Researcher: The surface covered here is one face of a helix with an exposed aromatic side chain, together with the edge of a neighbouring strand. It belongs to an IraD/Gp25-like domain-containing protein from Gammaproteobacteria, and the binder is a nanobody. Residue numbers simply count along each chain.

Target sequence: MDKNFLGNGVNYPFSFSKGIVKSSEGDDLIAQSIMQILSTRKGERVMRPDYGCGINELVFEANNTALATQFEFLVQDAIGKFEPRVELTSVRVEKDAHNGNQLNICLEYIVKAVNSSRNLVYPFYLQGTSS

Starting nanobody, the first parent sequence: DVQLVESGGGSVQAGGSLRLSCAASGRTFSINAFAWFRQAPGKEREFVVAIRRSDGITSYADSVKGRFTISVDNAKDTVYLQMNSLKPEDTAVYYCAANGLRRNGPNGNSYWGLGTQVTVSS

In silico complex, binder last:
Amino acid sequence: MDKNFLGNGVNYPFSFSKGIVKSSEGDDLIAQSIMQILSTRKGERVMRPDYGCGINELVFEANNTALATQFEFLVQDAIGKFEPRVELTSVRVEKDAHNGNQLNICLEYIVKAVNSSRNLVYPFYLQGTSS
Amino acid sequence: DVQLVESGGGSVQAGGSLRLSCAASGRTFSINAFAWFRQAPGKEREFVVAIRRSDGITSYADSVKGRFTISVDNAKDTVYLQMNSLKPEDTAVYYCAANGLRRNGPNGNSYWGLGTQVTVSS
């Protein structure tokens, strides 16, 4: 845990200790790139209109198992297209046990340059509830 | 790797039906899901439907629910899209897609066909 991740998918885990900040910069940048891809709506970047992930068009959808399969396709498509330094080994999208508006996008991937396995959980929040 | 070849596109009047096919070849054991996407002229490619190979779980875009049905013949590595009650707004190039995850194994990449044109006249 303290090695790479906070577990909520928003921030790369604290991977530097006092005095040895540079040893994990490559891994930090890759995780940040993945999170940026997942959080960017296609068309949001004027000069890169296809950049991003199609899940961001689905914030008003009902949280069901059919949506999870759609998310898995959209996530694999986006990361495969925009983050070539990794190879995804697993994408699973699961409803959160406690928050009915939350899907957890659970990624396993290999950082190609160092042949090292990594995990990332990106929480995605649907907007179609009681507000 | 994996190659996807679509067929079955064509022209039809509104209210009509078409059945698209997508034959997968190559390292098809690595595929864990198939999907159809479509792209109308001047629009970005949009999701239509997906199916997970292992259990047949499907997800449809709202615009096609009740009219389109996806199915898979795992023995032939072929996915089908039955399109009924077609509307002019269904006019697009339809792309077959397959996802798998790879690292020293069969997964990790998305694959796309070249597409097949569907035209619905009113």

What holds the two together at the outset?

Modeller: Everything here, structures and outcomes alike, is computed; no assay stands behind it. In the model, target Phe73 is the centre. Binder Ala33, Ala35, Ala50 and Ala97 lie against it, joined by Phe37 and Asn99. Asn99 also hydrogen-bonds to target Gln76. In CDR2, Ser59 rests on target Ala66 and hydrogen-bonds to Gln70. In CDR3, Leu101 covers Gln76, Leu88, Thr89 and Ser90 of the target, and the backbone of Arg103 hydrogen-bonds to Glu87.

Researcher: Start with T58H in CDR2. Thr58 only grazes target Ala66. What does histidine do?

Modeller: The replacement is predicted to be neutral, so the parent sequence stays as it is. His58 makes the same glancing contact with Ala66. The likely reason is that this position sits at the rim, where side-chain identity matters little.

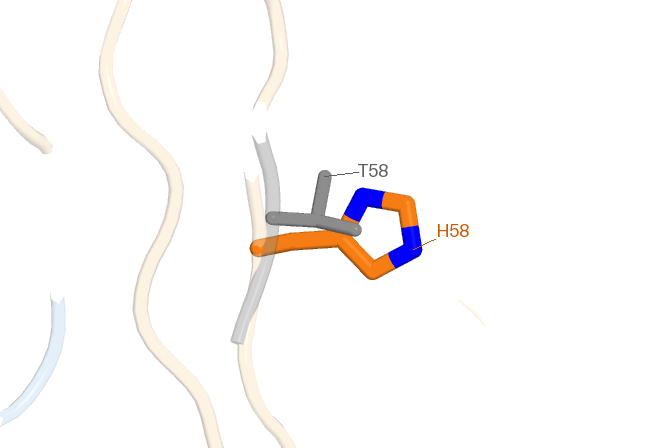
Close-up of T58H, with the old side chain in gray and the new one in orange; target residues would be blue, but none is close enough to be drawn. The close-ups each come from a single predicted structure, whose polar contacts are dashed; only those that persist from model to model count as bonds in the text.

Researcher: Next, four replacements together: A33V in CDR1, R52T in CDR2, and G108S and S110R in CDR3. Ala33 lies on target Phe73, while the other three make only slight contact, with Thr69, Leu88 and Asp77 respectively.

Modeller: This variant is expected to be a much weaker binder, and the parent sequence is kept. The model finds no placement it can trust, so there are no new contacts to read. Valine's extra bulk against Phe73 may contribute, but the four changes can't be separated.

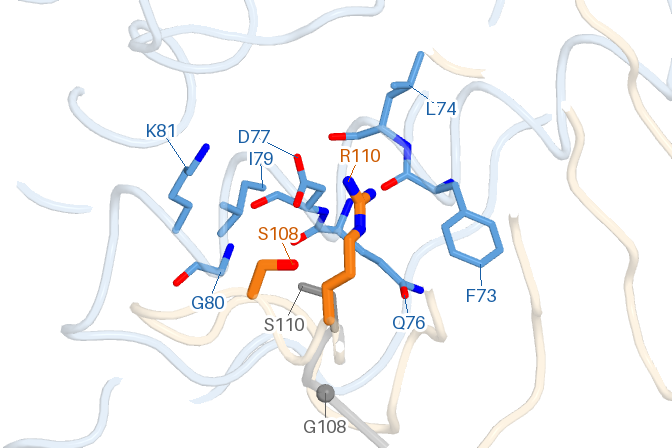
Close-up of S110R and G108S near target residues Phe73, Gln76 and Asp77.

Researcher: Now A35S in CDR1, R52S and S59Y in CDR2, and R103G in CDR3. Ala35 touches Phe73, Arg52 brushes Thr69, Ser59 holds Ala66 and Gln70, and Arg103 offers its backbone to Glu87 and rests on the target's Ile110.

Modeller: Affinity is expected to fall sharply, so the parent sequence is unchanged. Again no reliable arrangement emerges. Tyr59 is far larger than the serine that fits beside Ala66 and Gln70, which is one plausible cause among four.

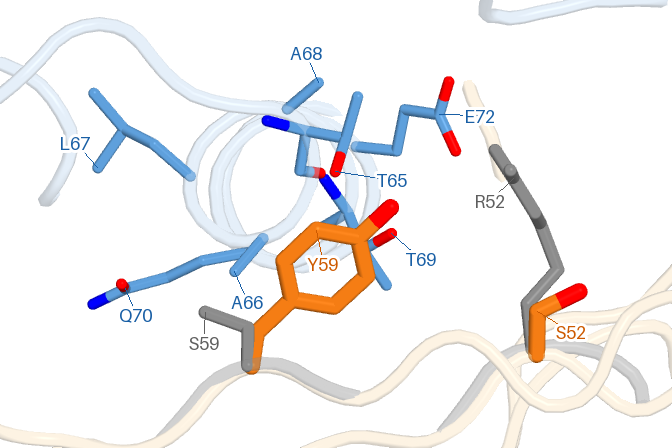
Close-up of S59Y and R52S near target residues Ala66, Thr69 and Gln70.

Researcher: What about A33W, S59K, L101S and N107V? Ala33 sits on Phe73, Ser59 on Ala66 and Gln70, and Leu101 on Gln76, Leu88, Thr89 and Ser90. Asn107 only skims Glu87, Leu88 and Thr89.

Modeller: The combination is predicted to be strongly deleterious and is not carried forward. Its position on the target is left undetermined. L101S gives up a greasy side chain that covers part of the strand, and that loss may matter, though its share of the blame is unknown.

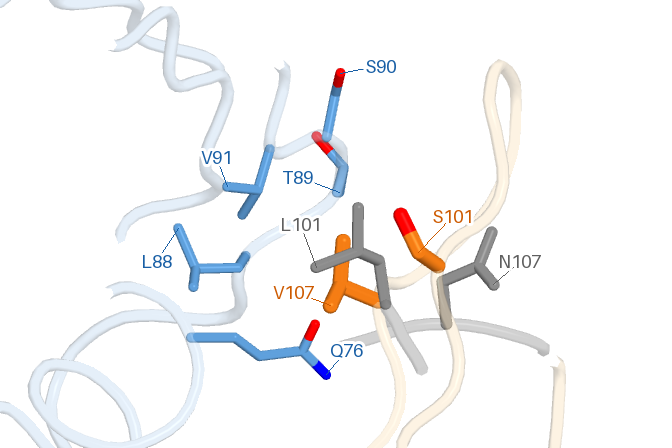
Close-up of N107V and L101S near target residues Gln76, Leu88, Thr89 and Ser90.

Researcher: The next variant carries A33I, I57S, N104G and N109Y. Ala33 again faces Phe73, and Ile57 in CDR2 slightly touches Thr65. Asn104 and Asn109, both in CDR3, have no steady partner on the target.

Modeller: It is predicted to bind much worse, and the parent sequence stands. No dependable pose comes out. Isoleucine, like valine and tryptophan before it, is bulkier than the alanine facing Phe73, so crowding is a reasonable suspicion but not an isolated cause.

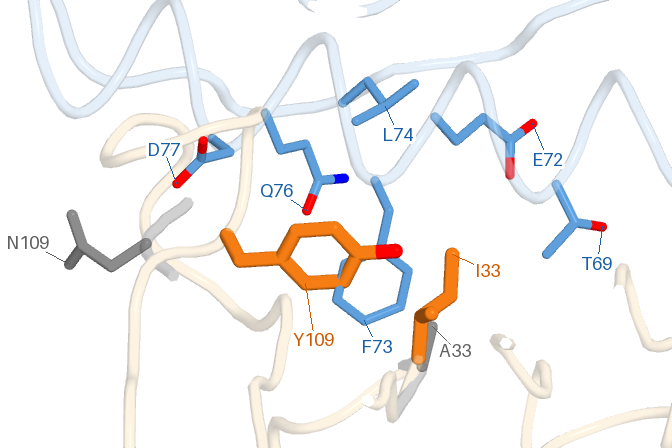
Close-up of A33I and N109Y near target residues Thr69, Phe73 and Gln76.

Researcher: Then N32T, S59N, G100F and S110G. Asn32 and Gly100 both lightly touch Gln76, Ser59 holds Ala66 and Gln70, and Ser110 sits near Asp77.

Modeller: This one is expected to be a weaker binder, and it too is set aside. The model can't place it with confidence, and the earlier contacts don't show which of the four changes is responsible.

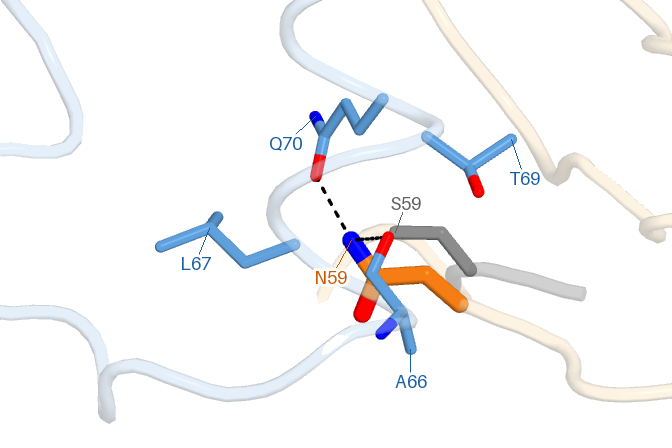
Close-up of S59N near target residues Ala66, Thr69 and Gln70.

Researcher: And N32H, A50R, I57V and G100E? Ala50, in CDR2, lies on Phe73; Asn32 and Gly100 skim Gln76, and Ile57 skims Thr65.

Modeller: The prediction is a large drop in affinity, with no believable docking, so the starting design is still the parent sequence. A50R puts a long, charged side chain where a small one meets an aromatic ring. That is a likely problem, though not a proven one in a group of four.

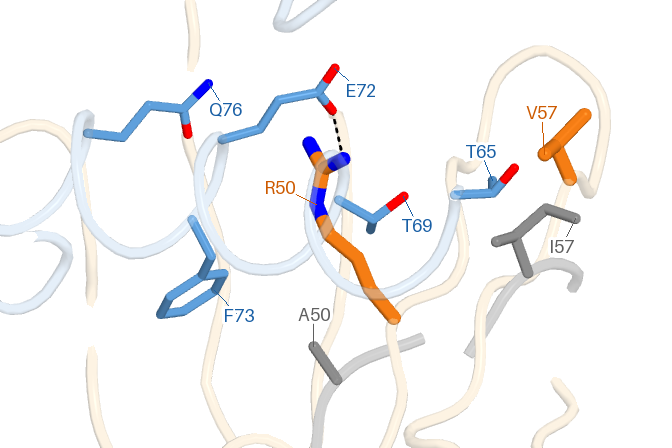
Close-up of A50R and I57V near target residues Thr65, Thr69 and Phe73.

Researcher: Take I57S by itself. Ile57 has only that slight contact with Thr65.

Modeller: On its own, the replacement is predicted to be strongly beneficial, and this variant becomes the parent sequence. The binder shifts, and the backbone of residue 57 now hydrogen-bonds to target Thr69. Asn32 gains a hydrogen bond to Gln76 and Ala50 reaches Thr69, while Ser59 loses its packing on Ala66 and Arg52 comes near the like-charged Arg92. A small polar side chain probably suits this threonine-lined edge better than isoleucine, but the contacts don't fully account for so large a gain.

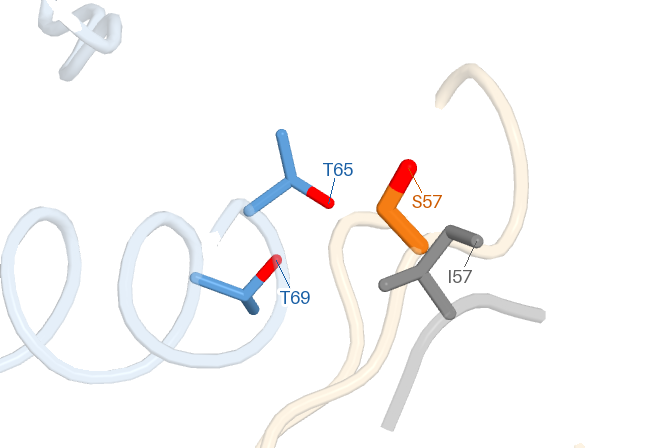
Close-up of I57S near target residues Thr65 and Thr69.

Researcher: With Ser57 in place, consider S110I in CDR3. In the shifted pose, Ser110 hydrogen-bonds to target Asp77 and packs against it.

Modeller: The variant is predicted to bind better and becomes the new parent sequence. Ile110 leaves Asp77 and lies on Phe73 and Gln76. The pose moves again: Phe37 gains Asp77, and Arg52 is no longer close to Arg92. There are costs, since Asn32 loses its bond to Gln76 and Glu44 now sits by the like-charged Asp50. The gain plausibly comes from hydrophobic cover over Phe73.

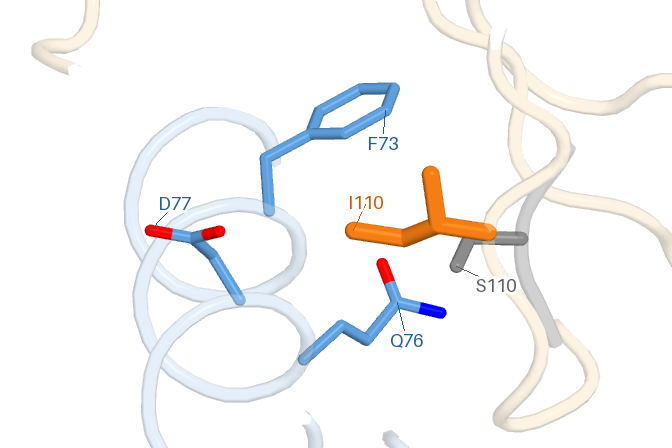
Close-up of S110I near target residues Phe73, Gln76 and Asp77.

Researcher: Now N32W and F34A in CDR1, with A98M and N109D in CDR3. All four old residues make only light contact: Asn32 with Glu72, Phe34 and Ala98 with Phe73, and Asn109 with Gln76, Glu87 and Leu88.

Modeller: Together they are expected to enhance affinity, and all four are carried forward. Asp109 forms a salt bridge with target Arg92 and a backbone-to-backbone hydrogen bond with Thr89. Trp32 has no steady contact, and Ala34 and Met98 merely brush Phe73. With the shift, Glu44 pairs with Lys42 and Arg52 packs on Thr69, while Gly108 loses its hydrogen bonds to Gln76 and Thr89. The new charge pairing at Arg92 is the clearest likely contributor, but no variant isolates it.

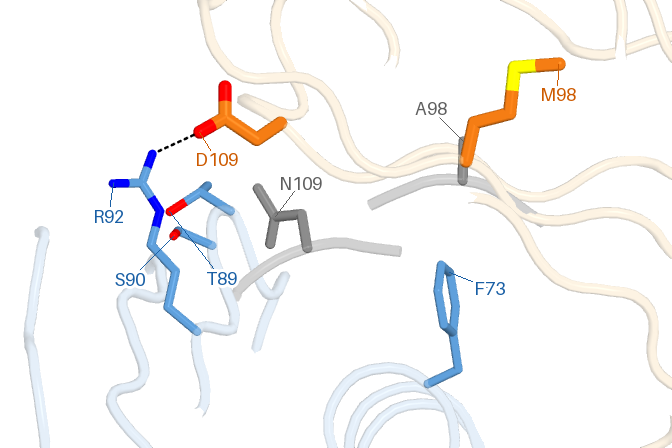
Close-up of N109D and A98M near target residues Phe73, Thr89 and Arg92.

Researcher: On that background, try A33F, D55N, N107Y and I110L. Ala33 lies on Phe73, Asp55 in CDR2 on Thr65, and Ile110 now covers Gln76, Leu88, Thr89, Ser90 and Val91. Asn107 barely meets the strand.

Modeller: The result is predicted to be a much weaker binder, and the parent sequence holds. No firm pose survives. Phe33 would add another large side chain beside Phe73, a possible source of crowding, but the other three changes may be just as important.

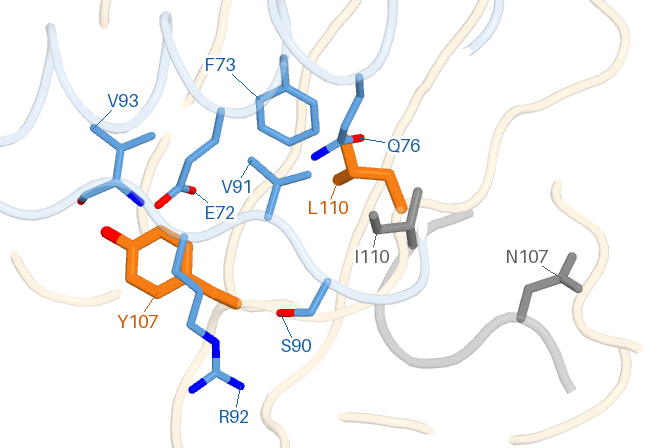
Close-up of I110L and N107Y near target residues Phe73, Gln76, Ser90 and Val91.

Researcher: Next, I51V in CDR2 with N99L, R103K and N107Y in CDR3. Asn99 packs on Phe73 and hydrogen-bonds to Gln76. The others touch the target only lightly: Ile51 at Thr69, Arg103 at Thr89 and Glu108, and Asn107 at Glu87, Leu88 and Thr89.

Modeller: Affinity is expected to be greatly reduced, so none of these is kept. The interface can't be modelled reliably. Leucine's side chain can't hydrogen-bond to Gln76 as asparagine can, which may explain part of the loss.

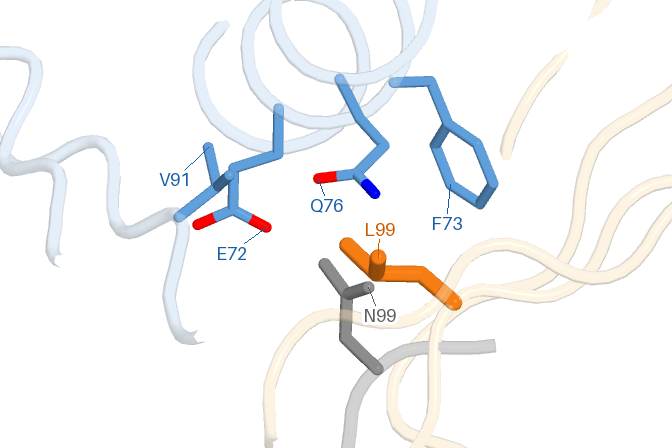
Close-up of N99L near target residues Glu72, Phe73 and Gln76.

Researcher: Single replacements next, beginning with R52G. In the current parent sequence, Arg52 packs on Thr65 and Thr69, hydrogen-bonds to Thr69 and forms a salt bridge with Glu72.

Modeller: It is predicted to be strongly deleterious and is dropped. Here the model does give contacts: Gly52 only grazes Thr65, Ala66 and Thr69. The binder moves, Ala33 slips from Phe73 to Thr69, and Phe47 loses Leu74. Without a side chain, residue 52 can't make the salt bridge, and the shift probably follows from that.

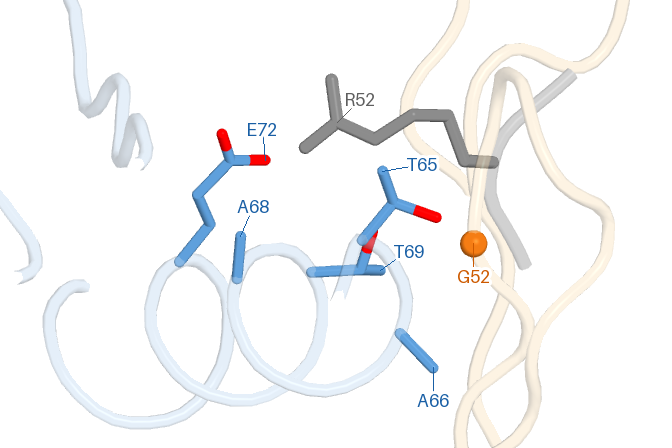
Close-up of R52G near target residues Thr65, Thr69 and Glu72.

Researcher: And A35D? Ala35 sits directly on Phe73.

Modeller: The variant is expected to bind far worse, leaving the parent sequence in place, and the model offers no sound pose. A negative charge is likely a poor match for an aromatic, hydrophobic neighbour.

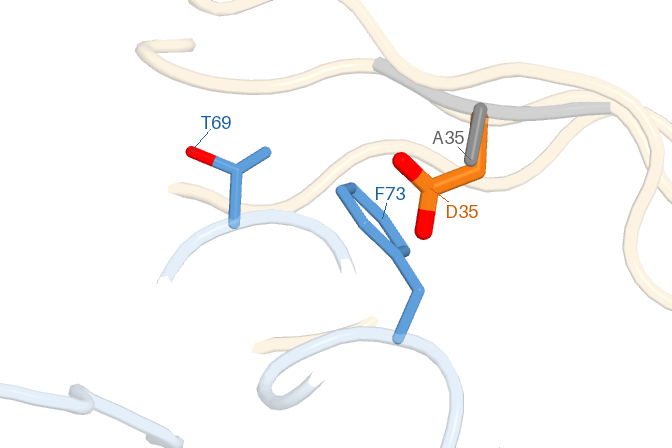
Close-up of A35D near target residues Thr69 and Phe73.

Researcher: Does R52K differ from glycine? It keeps the positive charge facing Glu72.

Modeller: It is still predicted to be a much weaker binder, and arginine stays. No secure contacts remain to compare. Positive charge alone is apparently not enough; lysine has fewer groups for hydrogen bonding, which may be why.

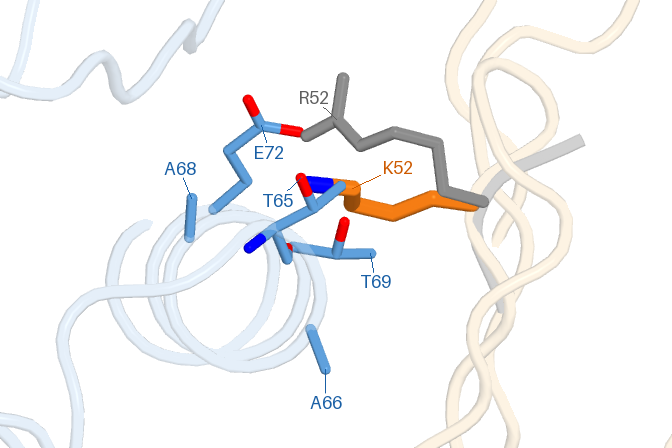
Close-up of R52K near target residues Thr65, Thr69 and Glu72.

Researcher: What of D55T, where Asp55 packs on Thr65?

Modeller: A severe loss of affinity is expected, and the parent sequence again stays. The pose is not resolved. Threonine removes the negative charge, but Asp55 has no charged partner on the target, so the contacts leave the size of this effect unexplained.

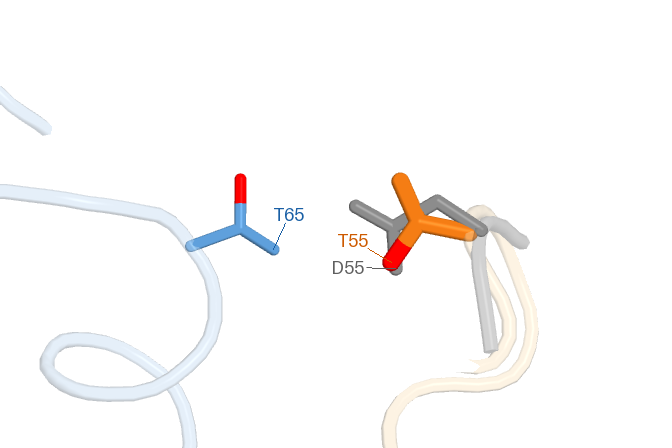
Close-up of D55T near target residue Thr65.

Researcher: Finally, A33M, M98I, G108Q and D109Y. Ala33 packs on Phe73, Met98 brushes it, Gly108 brushes Thr89, and Asp109 holds Arg92 and Thr89.

Modeller: The group is predicted to bind much worse and is not adopted, with no credible placement. Tyr109 can't supply the negative charge that pairs with Arg92, a likely loss, though three other changes accompany it.

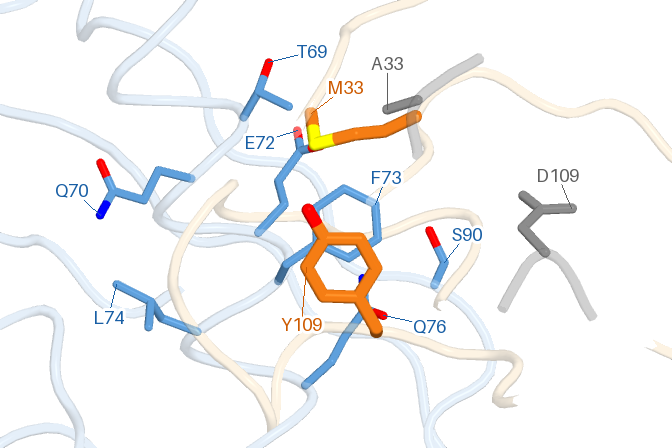
Close-up of D109Y and A33M near target residues Phe73, Gln76 and Ser90.

Researcher: Which sequence stands at the end?

Modeller: The best is the start plus I57S, S110I, N32W, F34A, A98M and N109D, and it is expected to be a much stronger binder than the starting design.

Final nanobody: DVQLVESGGGSVQAGGSLRLSCAASGRTFSIWAAAWFRQAPGKEREFVVAIRRSDGSTSYADSVKGRFTISVDNAKDTVYLQMNSLKPEDTAVYYCAMNGLRRNGPNGDIYWGLGTQVTVSS

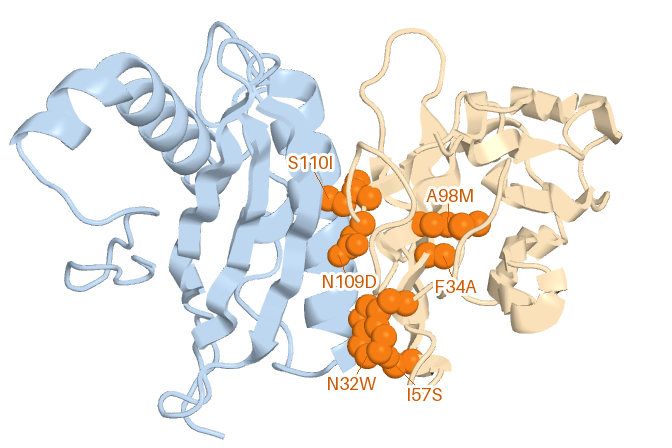
The whole final complex, with the target in pale blue, the binder in pale orange and the side chains that differ from the start as orange spheres.

Researcher: What, then, does this target want from a binder?

Modeller: The predictions favor small, uncharged residues around target Phe73: alanine at binder positions 33, 35, 50 and 97. Aspartate at 35 fails alone; larger residues at 33 and arginine at 50 fail only within groups, so that evidence is weaker. Arginine at 52 is the firmest demand, reaching Thr65, Thr69 and Glu72, since neither glycine nor lysine replaces it. Aspartate at 55 also looks worth keeping, for reasons the contacts don't reveal.

Serine is favored at 57, and isoleucine at 110, where it covers Gln76 and the strand from Leu88 to Val91. Aspartate at 109 suits Arg92, though its benefit is seen only alongside other changes. Serine at 59 and asparagine at 99 both hydrogen-bond to the helix, and every group that replaces either one is predicted to do worse. The things to avoid are bulk or charge against Phe73 and the loss of Arg52.